Interviewer: The target is an Arm DNA-binding domain-containing protein from Gammaproteobacteria: MNSSQIKALVRAGEDVRKSVGDGLYFRIEQGTASWFVRYTYAGKRKAITLPEGYPNCSLADAKIFLQ

The starting antibody Fv is: VH: EVQLVQSGAEVKKPGESLKISCQSSGYSSTYFWIGWVRQMPGKGLEWMGIIWLKHGSARYSPSFQGQVTISADKSISTAYLQWSSLKASDTAMYYCVRYEFSPRKPLRGYWGQGTLVTVSS VL: AIQLTQSPSSLSASVGDRVTITCRASQGIYYNLAWYQQKPGKAPKLLIYDVDTLESGVPSRFSGSGSGTDFTLTISSLQPEDFATYYCQQFLGLPFTFGGGTKVEIK

Predicted complex (target, then binder):
Amino acid sequence: MNSSQIKALVRAGEDVRKSVGDGLYFRIEQGTASWFVRYTYAGKRKAITLPEGYPNCSLADAKIFLQ
Amino acid sequence: EVQLVQSGAEVKKPGESLKISCQSSGYSSTYFWIGWVRQMPGKGLEWMGIIWLKHGSARYSPSFQGQVTISADKSISTAYLQWSSLKASDTAMYYCVRYEFSPRKPLRGYWGQGTLVTVSS
Amino acid sequence: AIQLTQSPSSLSASVGDRVTITCRASQGIYYNLAWYQQKPGKAPKLLIYDVDTLESGVPSRFSGSGSGTDFTLTISSLQPEDFATYYCQQFLGLPFTFGGGTKVEIK
Repeated sequence: MNSSQIKALVRAGEDVRKSVGDGLYFRIEQGTASWFVRYTYAGKRKAITLPEGYPNCSLADAKIFLQ
Repeated sequence: EVQLVQSGAEVKKPGESLKISCQSSGYSSTYFWIGWVRQMPGKGLEWMGIIWLKHGSARYSPSFQGQVTISADKSISTAYLQWSSLKASDTAMYYCVRYEFSPRKPLRGYWGQGTLVTVSS
Repeated sequence: AIQLTQSPSSLSASVGDRVTITCRASQGIYYNLAWYQQKPGKAPKLLIYDVDTLESGVPSRFSGSGSGTDFTLTISSLQPEDFATYYCQQFLGLPFTFGGGTKVEIK
């Protein structure tokens, strides 16, 4: 999923949850766009919502947190 | 080593303004957040809000939205908590917490030493 | 917001007792839970993160368990220095809420 697809989802405005790859997800819930990450750390499956959502946290910014 | 140093204790009167600070030092990182936690005398911990220093954008717990302002100066790795008009009920200990979000590390905070704010006539 | 309900709100126990404190989340939070100890006049001290991982320097008498919505902090043999208030905190989503705290008093 790329930045143009993210913009299209935001313009559509419907609630959505989409995989972006590598455990990163884009979510729109009642008009609020956010990022959450599912990952494995020390053998445990974890998930976290990034504290800053789209557009202030761009797709590129969100991917940096995966590194 | 990450260290958080908060500004000193404050004694204020109702209606006065106040801005307290939290400076992060140690190794450099552009991808961390500073949060604020209030503890009223004899009470529990209350998460107030968080700021991403890169963009200076703040998010607030609903209870604190519109009650305080969280801001930052990324050039000196410092976050601020600010009141335009203090109330006696703002008397509390205020902690700052540094968060680093990384899937390769546990999410945990590094706590500052606290800033005691006393608001009384 | 995700609410955390701690119980009990306070307890009294003797040195050597096994103490159990619970934290219940209003929704699943995976492993995004930490436990803190706070003594009067001090900043909270991290004891356990990721539900069950001890922070460096924390005595092994402290342990954590649970998953999903139900979590437990256990002190296997209470010591005099364990007089404190204990808090849970979740990190799944904003606001990163705390439990109401559990005050542990030693008889």

Where do they meet?

Designer: The heavy chain, HC, covers target P51, E52 and the helical stretch from D61 to L66. The light chain, LC, lies along the K44 to T49 strand. Numbering is sequential along each chain, and unprefixed residues are the target's. Every structure and outcome here is computed, with nothing measured in a lab.

Interviewer: HC P103 rests on Y39 and L66, and LC Y30 on A47. Would HC P103->F + LC Y30->L compromise the hold?

Designer: Unlikely; the predicted hold stays about the same. HC F103 adds V37, but LC L30 only grazes A47 and HC R104 loses Q67, so gains and losses may cancel. We keep the starting design.

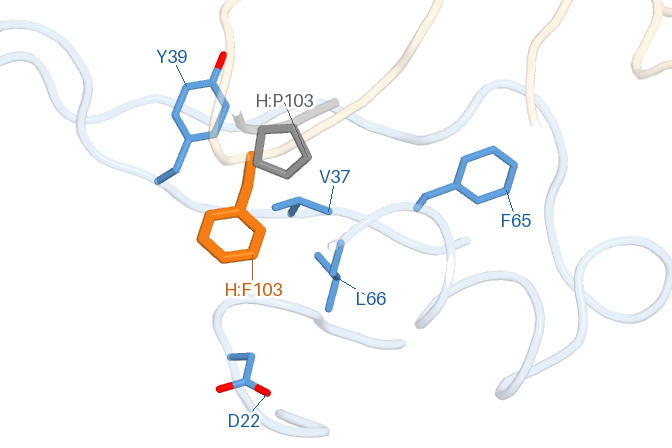
HC P103->F near target V37, Y39, F65 and L66, with the old side chain gray, the new orange and the target blue. These views use one predicted model apiece and draw its polar contacts as dashes; the description keeps to bonds found in a majority of the models.

Interviewer: HC S57 hydrogen-bonds to E52, and HC R104 to the Q67 backbone. Should HC S57->H + HC R104->T go into affinity maturation?

Designer: No; the pair is predicted to undermine binding. The model cannot place this variant reliably, so the cause is unclear.

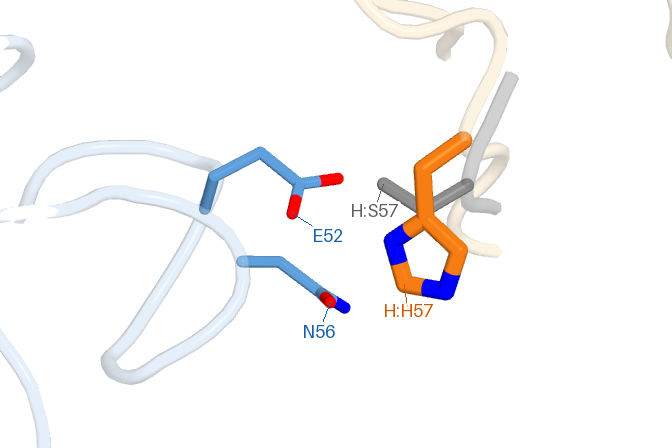
HC S57->H near target E52 and N56.

Interviewer: LC G93, in CDR3, has no steady contact. Does LC G93->F bind more tightly than the running best?

Designer: No, about as tightly in the model. The ring meets T49 and HC R59 pairs with E52, but LC L92 loses its backbone hydrogen bond to T49, perhaps an even trade.

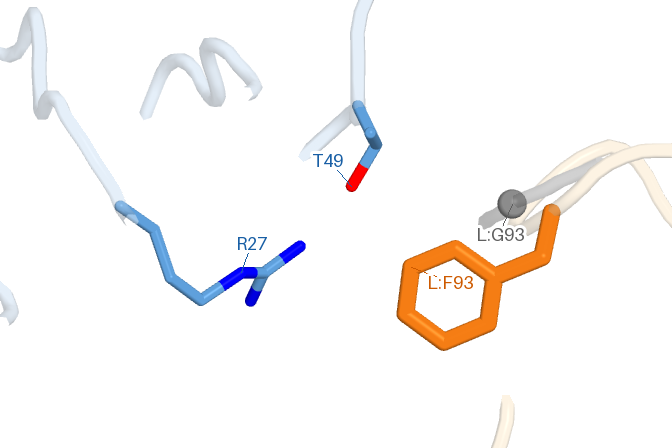
LC G93->F near target R27 and T49.

Interviewer: HC F101, in CDR3, sits against I48 and P51. Would HC F101->I loosen the hold?

Designer: Unlikely; it is predicted to tighten, making this the running best. The partners are unchanged and don't explain the gain, though a compact, branched side chain may fit this hydrophobic patch better.

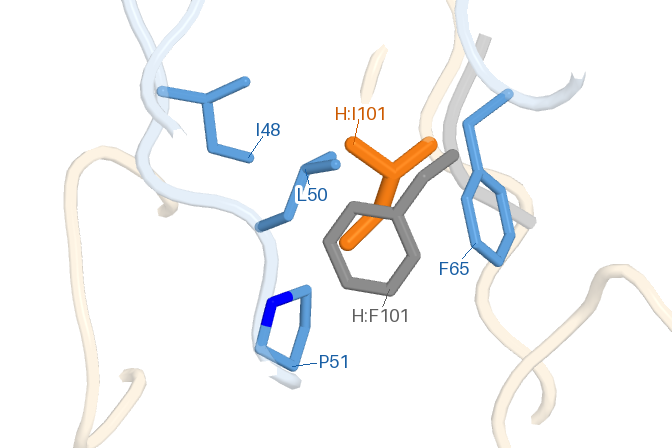
HC F101->I near target I48, L50, P51 and F65.

Interviewer: HC W33, in CDR1, lies on P51 and F65. Should HC W33->F go forward?

Designer: Yes; it boosts predicted binding and joins the running best. Phenylalanine keeps both partners and adds E52, suggesting that a smaller nonpolar ring settles in more easily.

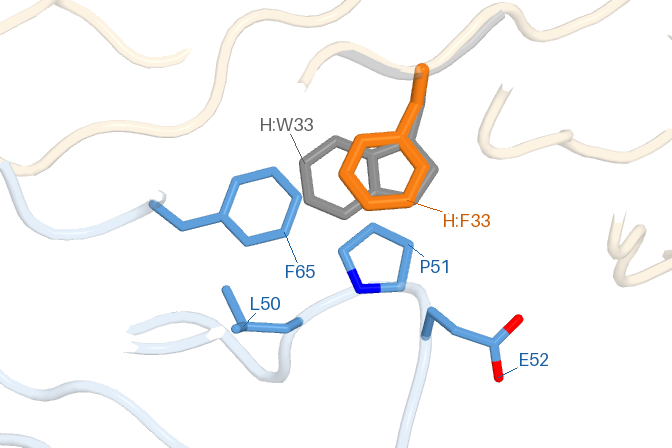
HC W33->F near target P51, E52 and F65.

Interviewer: HC F33 now touches P51, E52 and F65, and LC Y30 spans R45 to A47. Does HC F33->Y + LC Y30->L bind more tightly?

Designer: No, less tightly by prediction. LC L30 keeps those contacts, whereas HC Y33 retains only P51, and HC Y31 loses D61 and F65. The added hydroxyl is the likelier cause, but the pair doesn't isolate it.

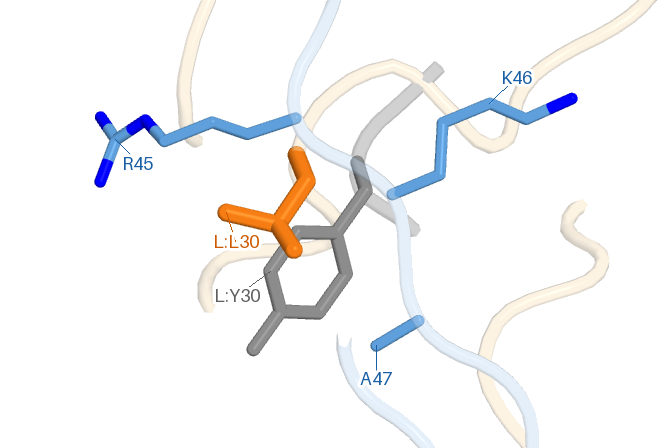
LC Y30->L near target R45, K46 and A47.

Interviewer: Would HC F33->R, replacing that same ring on P51, E52 and F65, compromise the hold?

Designer: Yes, the predicted hold is far weaker. Arginine forms a salt bridge with E52 but gives up the ring's packing, and HC Y31 again loses D61 and F65. In this setting, the charge pair apparently cannot repay those losses.

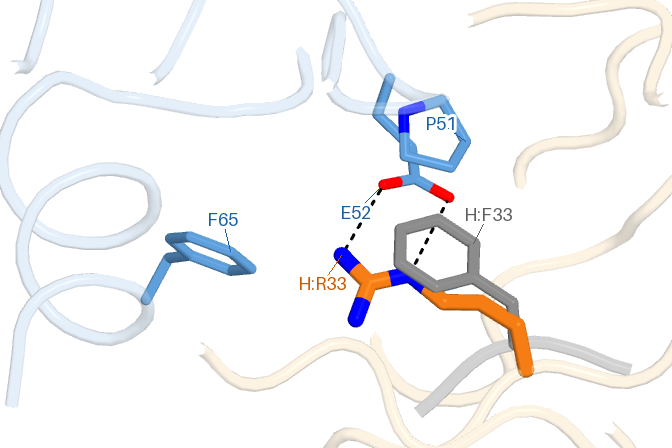
HC F33->R near target P51, E52 and F65.

Interviewer: Should HC P103->A, at the proline contacting Y39 and L66, go into maturation?

Designer: Optional; predicted binding is about the same, and proline stays. Alanine keeps Y39 and loses L66, so that contact seems to contribute little here.

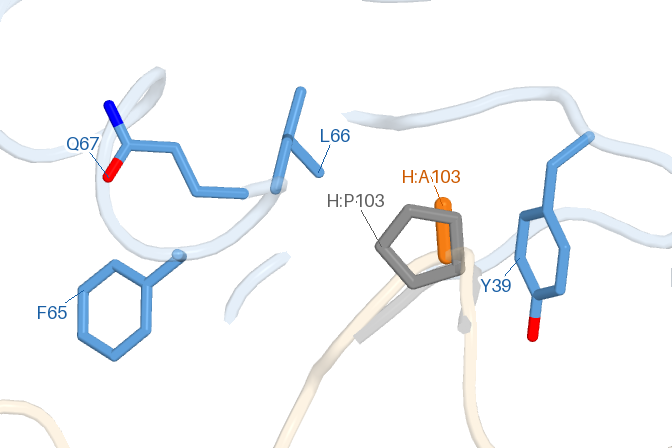
HC P103->A near target Y39, F65 and L66.

Interviewer: HC R59, in CDR2, only brushes P51 and E52 at this stage. Does HC R59->L bind more tightly?

Designer: No, less tightly in the model. Leucine just grazes P51. Arginine's long, charged reach toward acidic E52 may help even without a steady salt bridge.

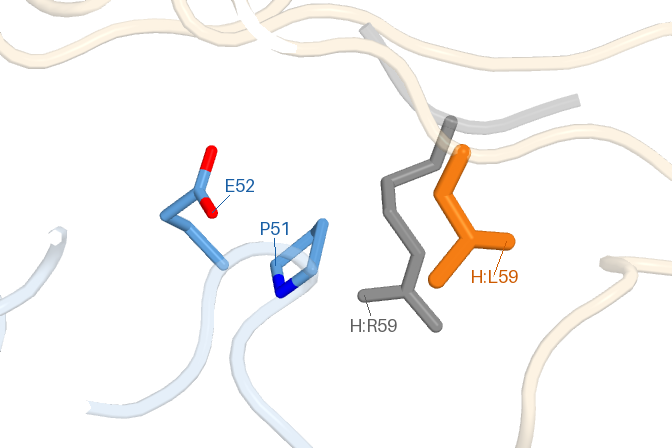
HC R59->L near target P51 and E52.

Interviewer: HC R104 now lightly touches Y41, L66 and Q67. Would HC R104->V compromise the hold?

Designer: Yes, it is predicted to weaken. Valine keeps only a faint touch on Y41 and is probably too short to reach Q67, though such light contacts explain little.

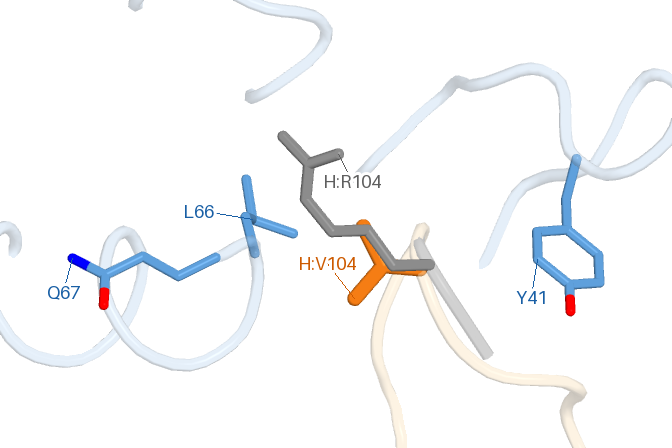
HC R104->V near target Y41, L66 and Q67.

Interviewer: HC H55 contacts N56 and hydrogen-bonds to its backbone, while HC P103 still meets Y39 and L66. Should HC H55->K + HC P103->I go forward?

Designer: Yes; predicted binding improves, and both enter the running best. Lysine keeps the N56 contacts and adds a salt bridge to D61. Isoleucine keeps the packing and, having the amide hydrogen proline lacks, bonds backbone to backbone with F65. Either or both could be responsible.

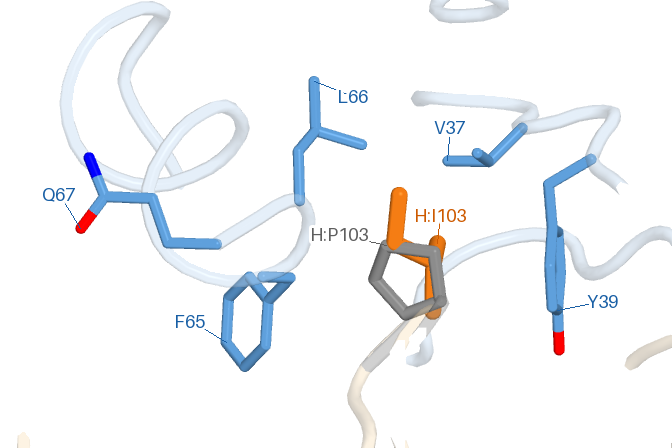
HC P103->I near target Y39, F65 and L66.

Interviewer: HC F33 rests on P51 and F65; HC I103 holds Y39, L66 and the F65 backbone. Does HC F33->R + HC I103->V bind more tightly?

Designer: No, about as tightly by prediction, so neither is kept. Arginine again trades packing for an E52 salt bridge, while valine keeps isoleucine's contacts and also packs against F65. Valine or the edits just adopted may cushion the arginine; its cost seems to depend on context.

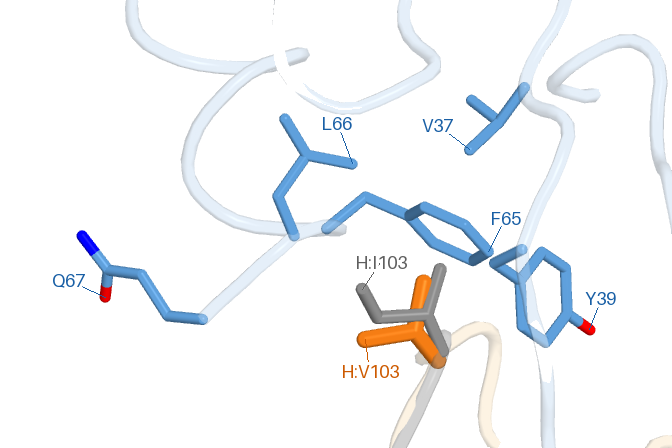
HC I103->V near target Y39, F65 and L66.

Interviewer: LC F96, in CDR3, hardly reaches I48. Would LC F96->Y compromise the hold?

Designer: Unlikely; the predicted hold tightens, giving a new running best. Tyrosine merely grazes P51, so the benefit may be indirect. HC R104 regains its Q67 hydrogen bond and LC Y31 adds R45 and K46, although some packing elsewhere is lost.

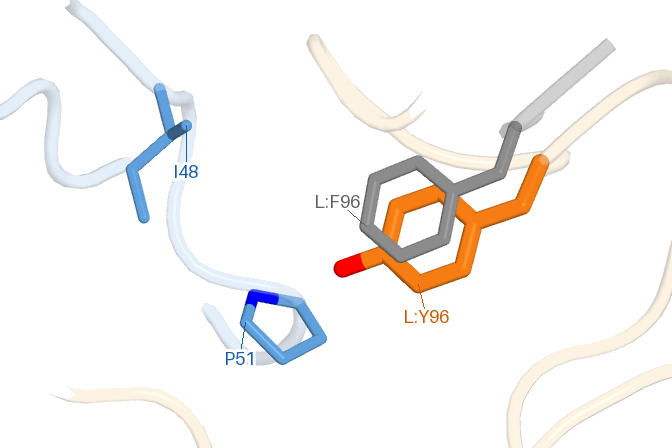
LC F96->Y near target I48 and P51.

Interviewer: LC L92 bonds backbone to backbone with T49. Should LC L92->G go into maturation?

Designer: No; it is predicted to undermine binding. The bond disappears, and HC L107 loses I48. Glycine can make the same bond, but its flexibility probably leaves the loop less well positioned.

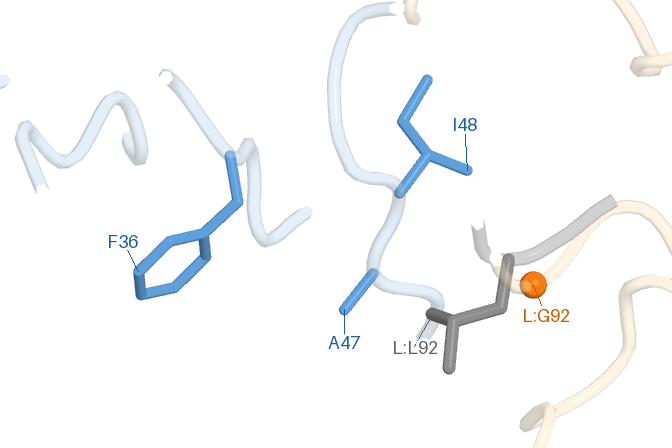
LC L92->G near target F36, A47 and I48.

Interviewer: LC Y30 currently leans on A47. Does LC Y30->A bind more tightly?

Designer: No, about as tightly in the model, so tyrosine stays. Alanine touches K46 and A47, suggesting the ring is dispensable.

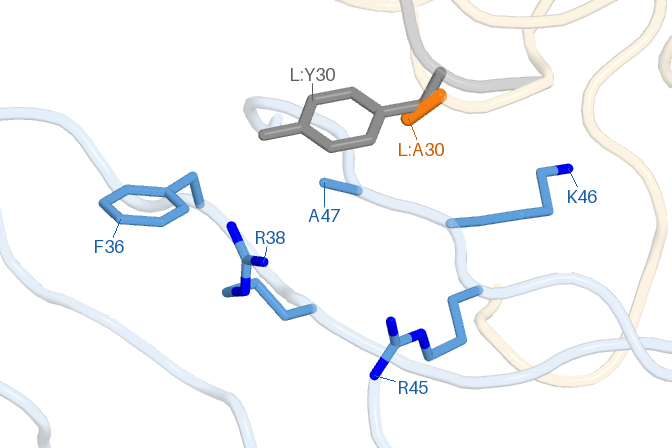
LC Y30->A near target R45, K46 and A47.

Interviewer: HC R59 now forms a salt bridge with E52, and LC Y96 skims P51. Would HC R59->K + LC Y96->Q compromise the hold?

Designer: Yes, the predicted loss is large. Lysine keeps the charge but loses the bridge, glutamine makes no steady contact, and HC Y31 leaves F65. Shorter reach and the missing ring could both matter.

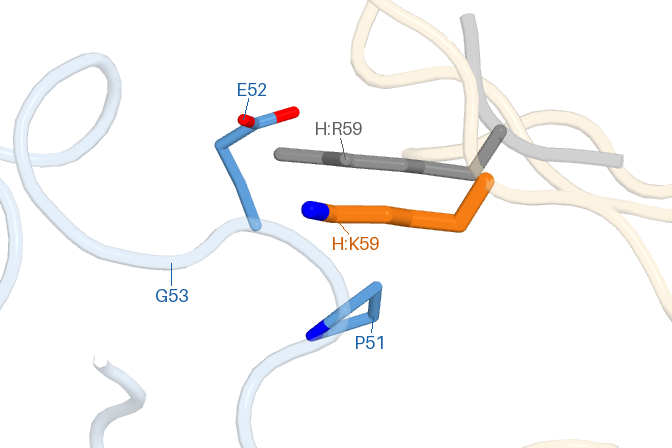
HC R59->K near target P51, E52 and G53.

Interviewer: Which design is best overall?

Designer: It carries HC W33->F + HC H55->K + HC F101->I + HC P103->I + LC F96->Y, with a confidently modelled interface and far better predicted binding than the start: VH: EVQLVQSGAEVKKPGESLKISCQSSGYSSTYFFIGWVRQMPGKGLEWMGIIWLKKGSARYSPSFQGQVTISADKSISTAYLQWSSLKASDTAMYYCVRYEISIRKPLRGYWGQGTLVTVSS VL: AIQLTQSPSSLSASVGDRVTITCRASQGIYYNLAWYQQKPGKAPKLLIYDVDTLESGVPSRFSGSGSGTDFTLTISSLQPEDFATYYCQQFLGLPYTFGGGTKVEIK

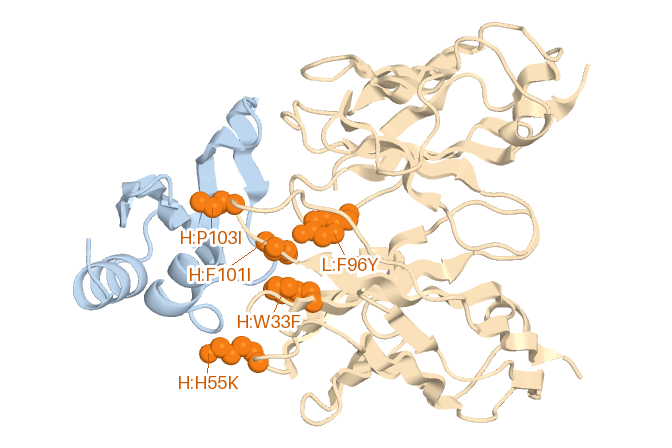
The final complex, with the target pale blue, the binder pale orange and changed side chains as orange spheres.

Interviewer: What does this target want from a binder?

Designer: The predictions favor moderately sized hydrophobic side chains against P51 and F65: phenylalanine at HC 33 and isoleucine at HC 101, alongside HC Y31 and HC W52. Around them, they favor HC R59 facing E52, HC R104 reaching Q67, and tyrosine at LC 96. Lysine at HC 55, joining HC K54 at D61, and isoleucine at HC 103 are supported only as a pair.

On the strand, LC L92 bonds to T49, while LC D50 and LC D52 complement K46 and K44, though those aspartates are untested. LC 30 appears tolerant. The predictions argue against shortening either arginine, placing glycine at LC 92, or counting on a polar side chain at HC 33 to replace nonpolar packing.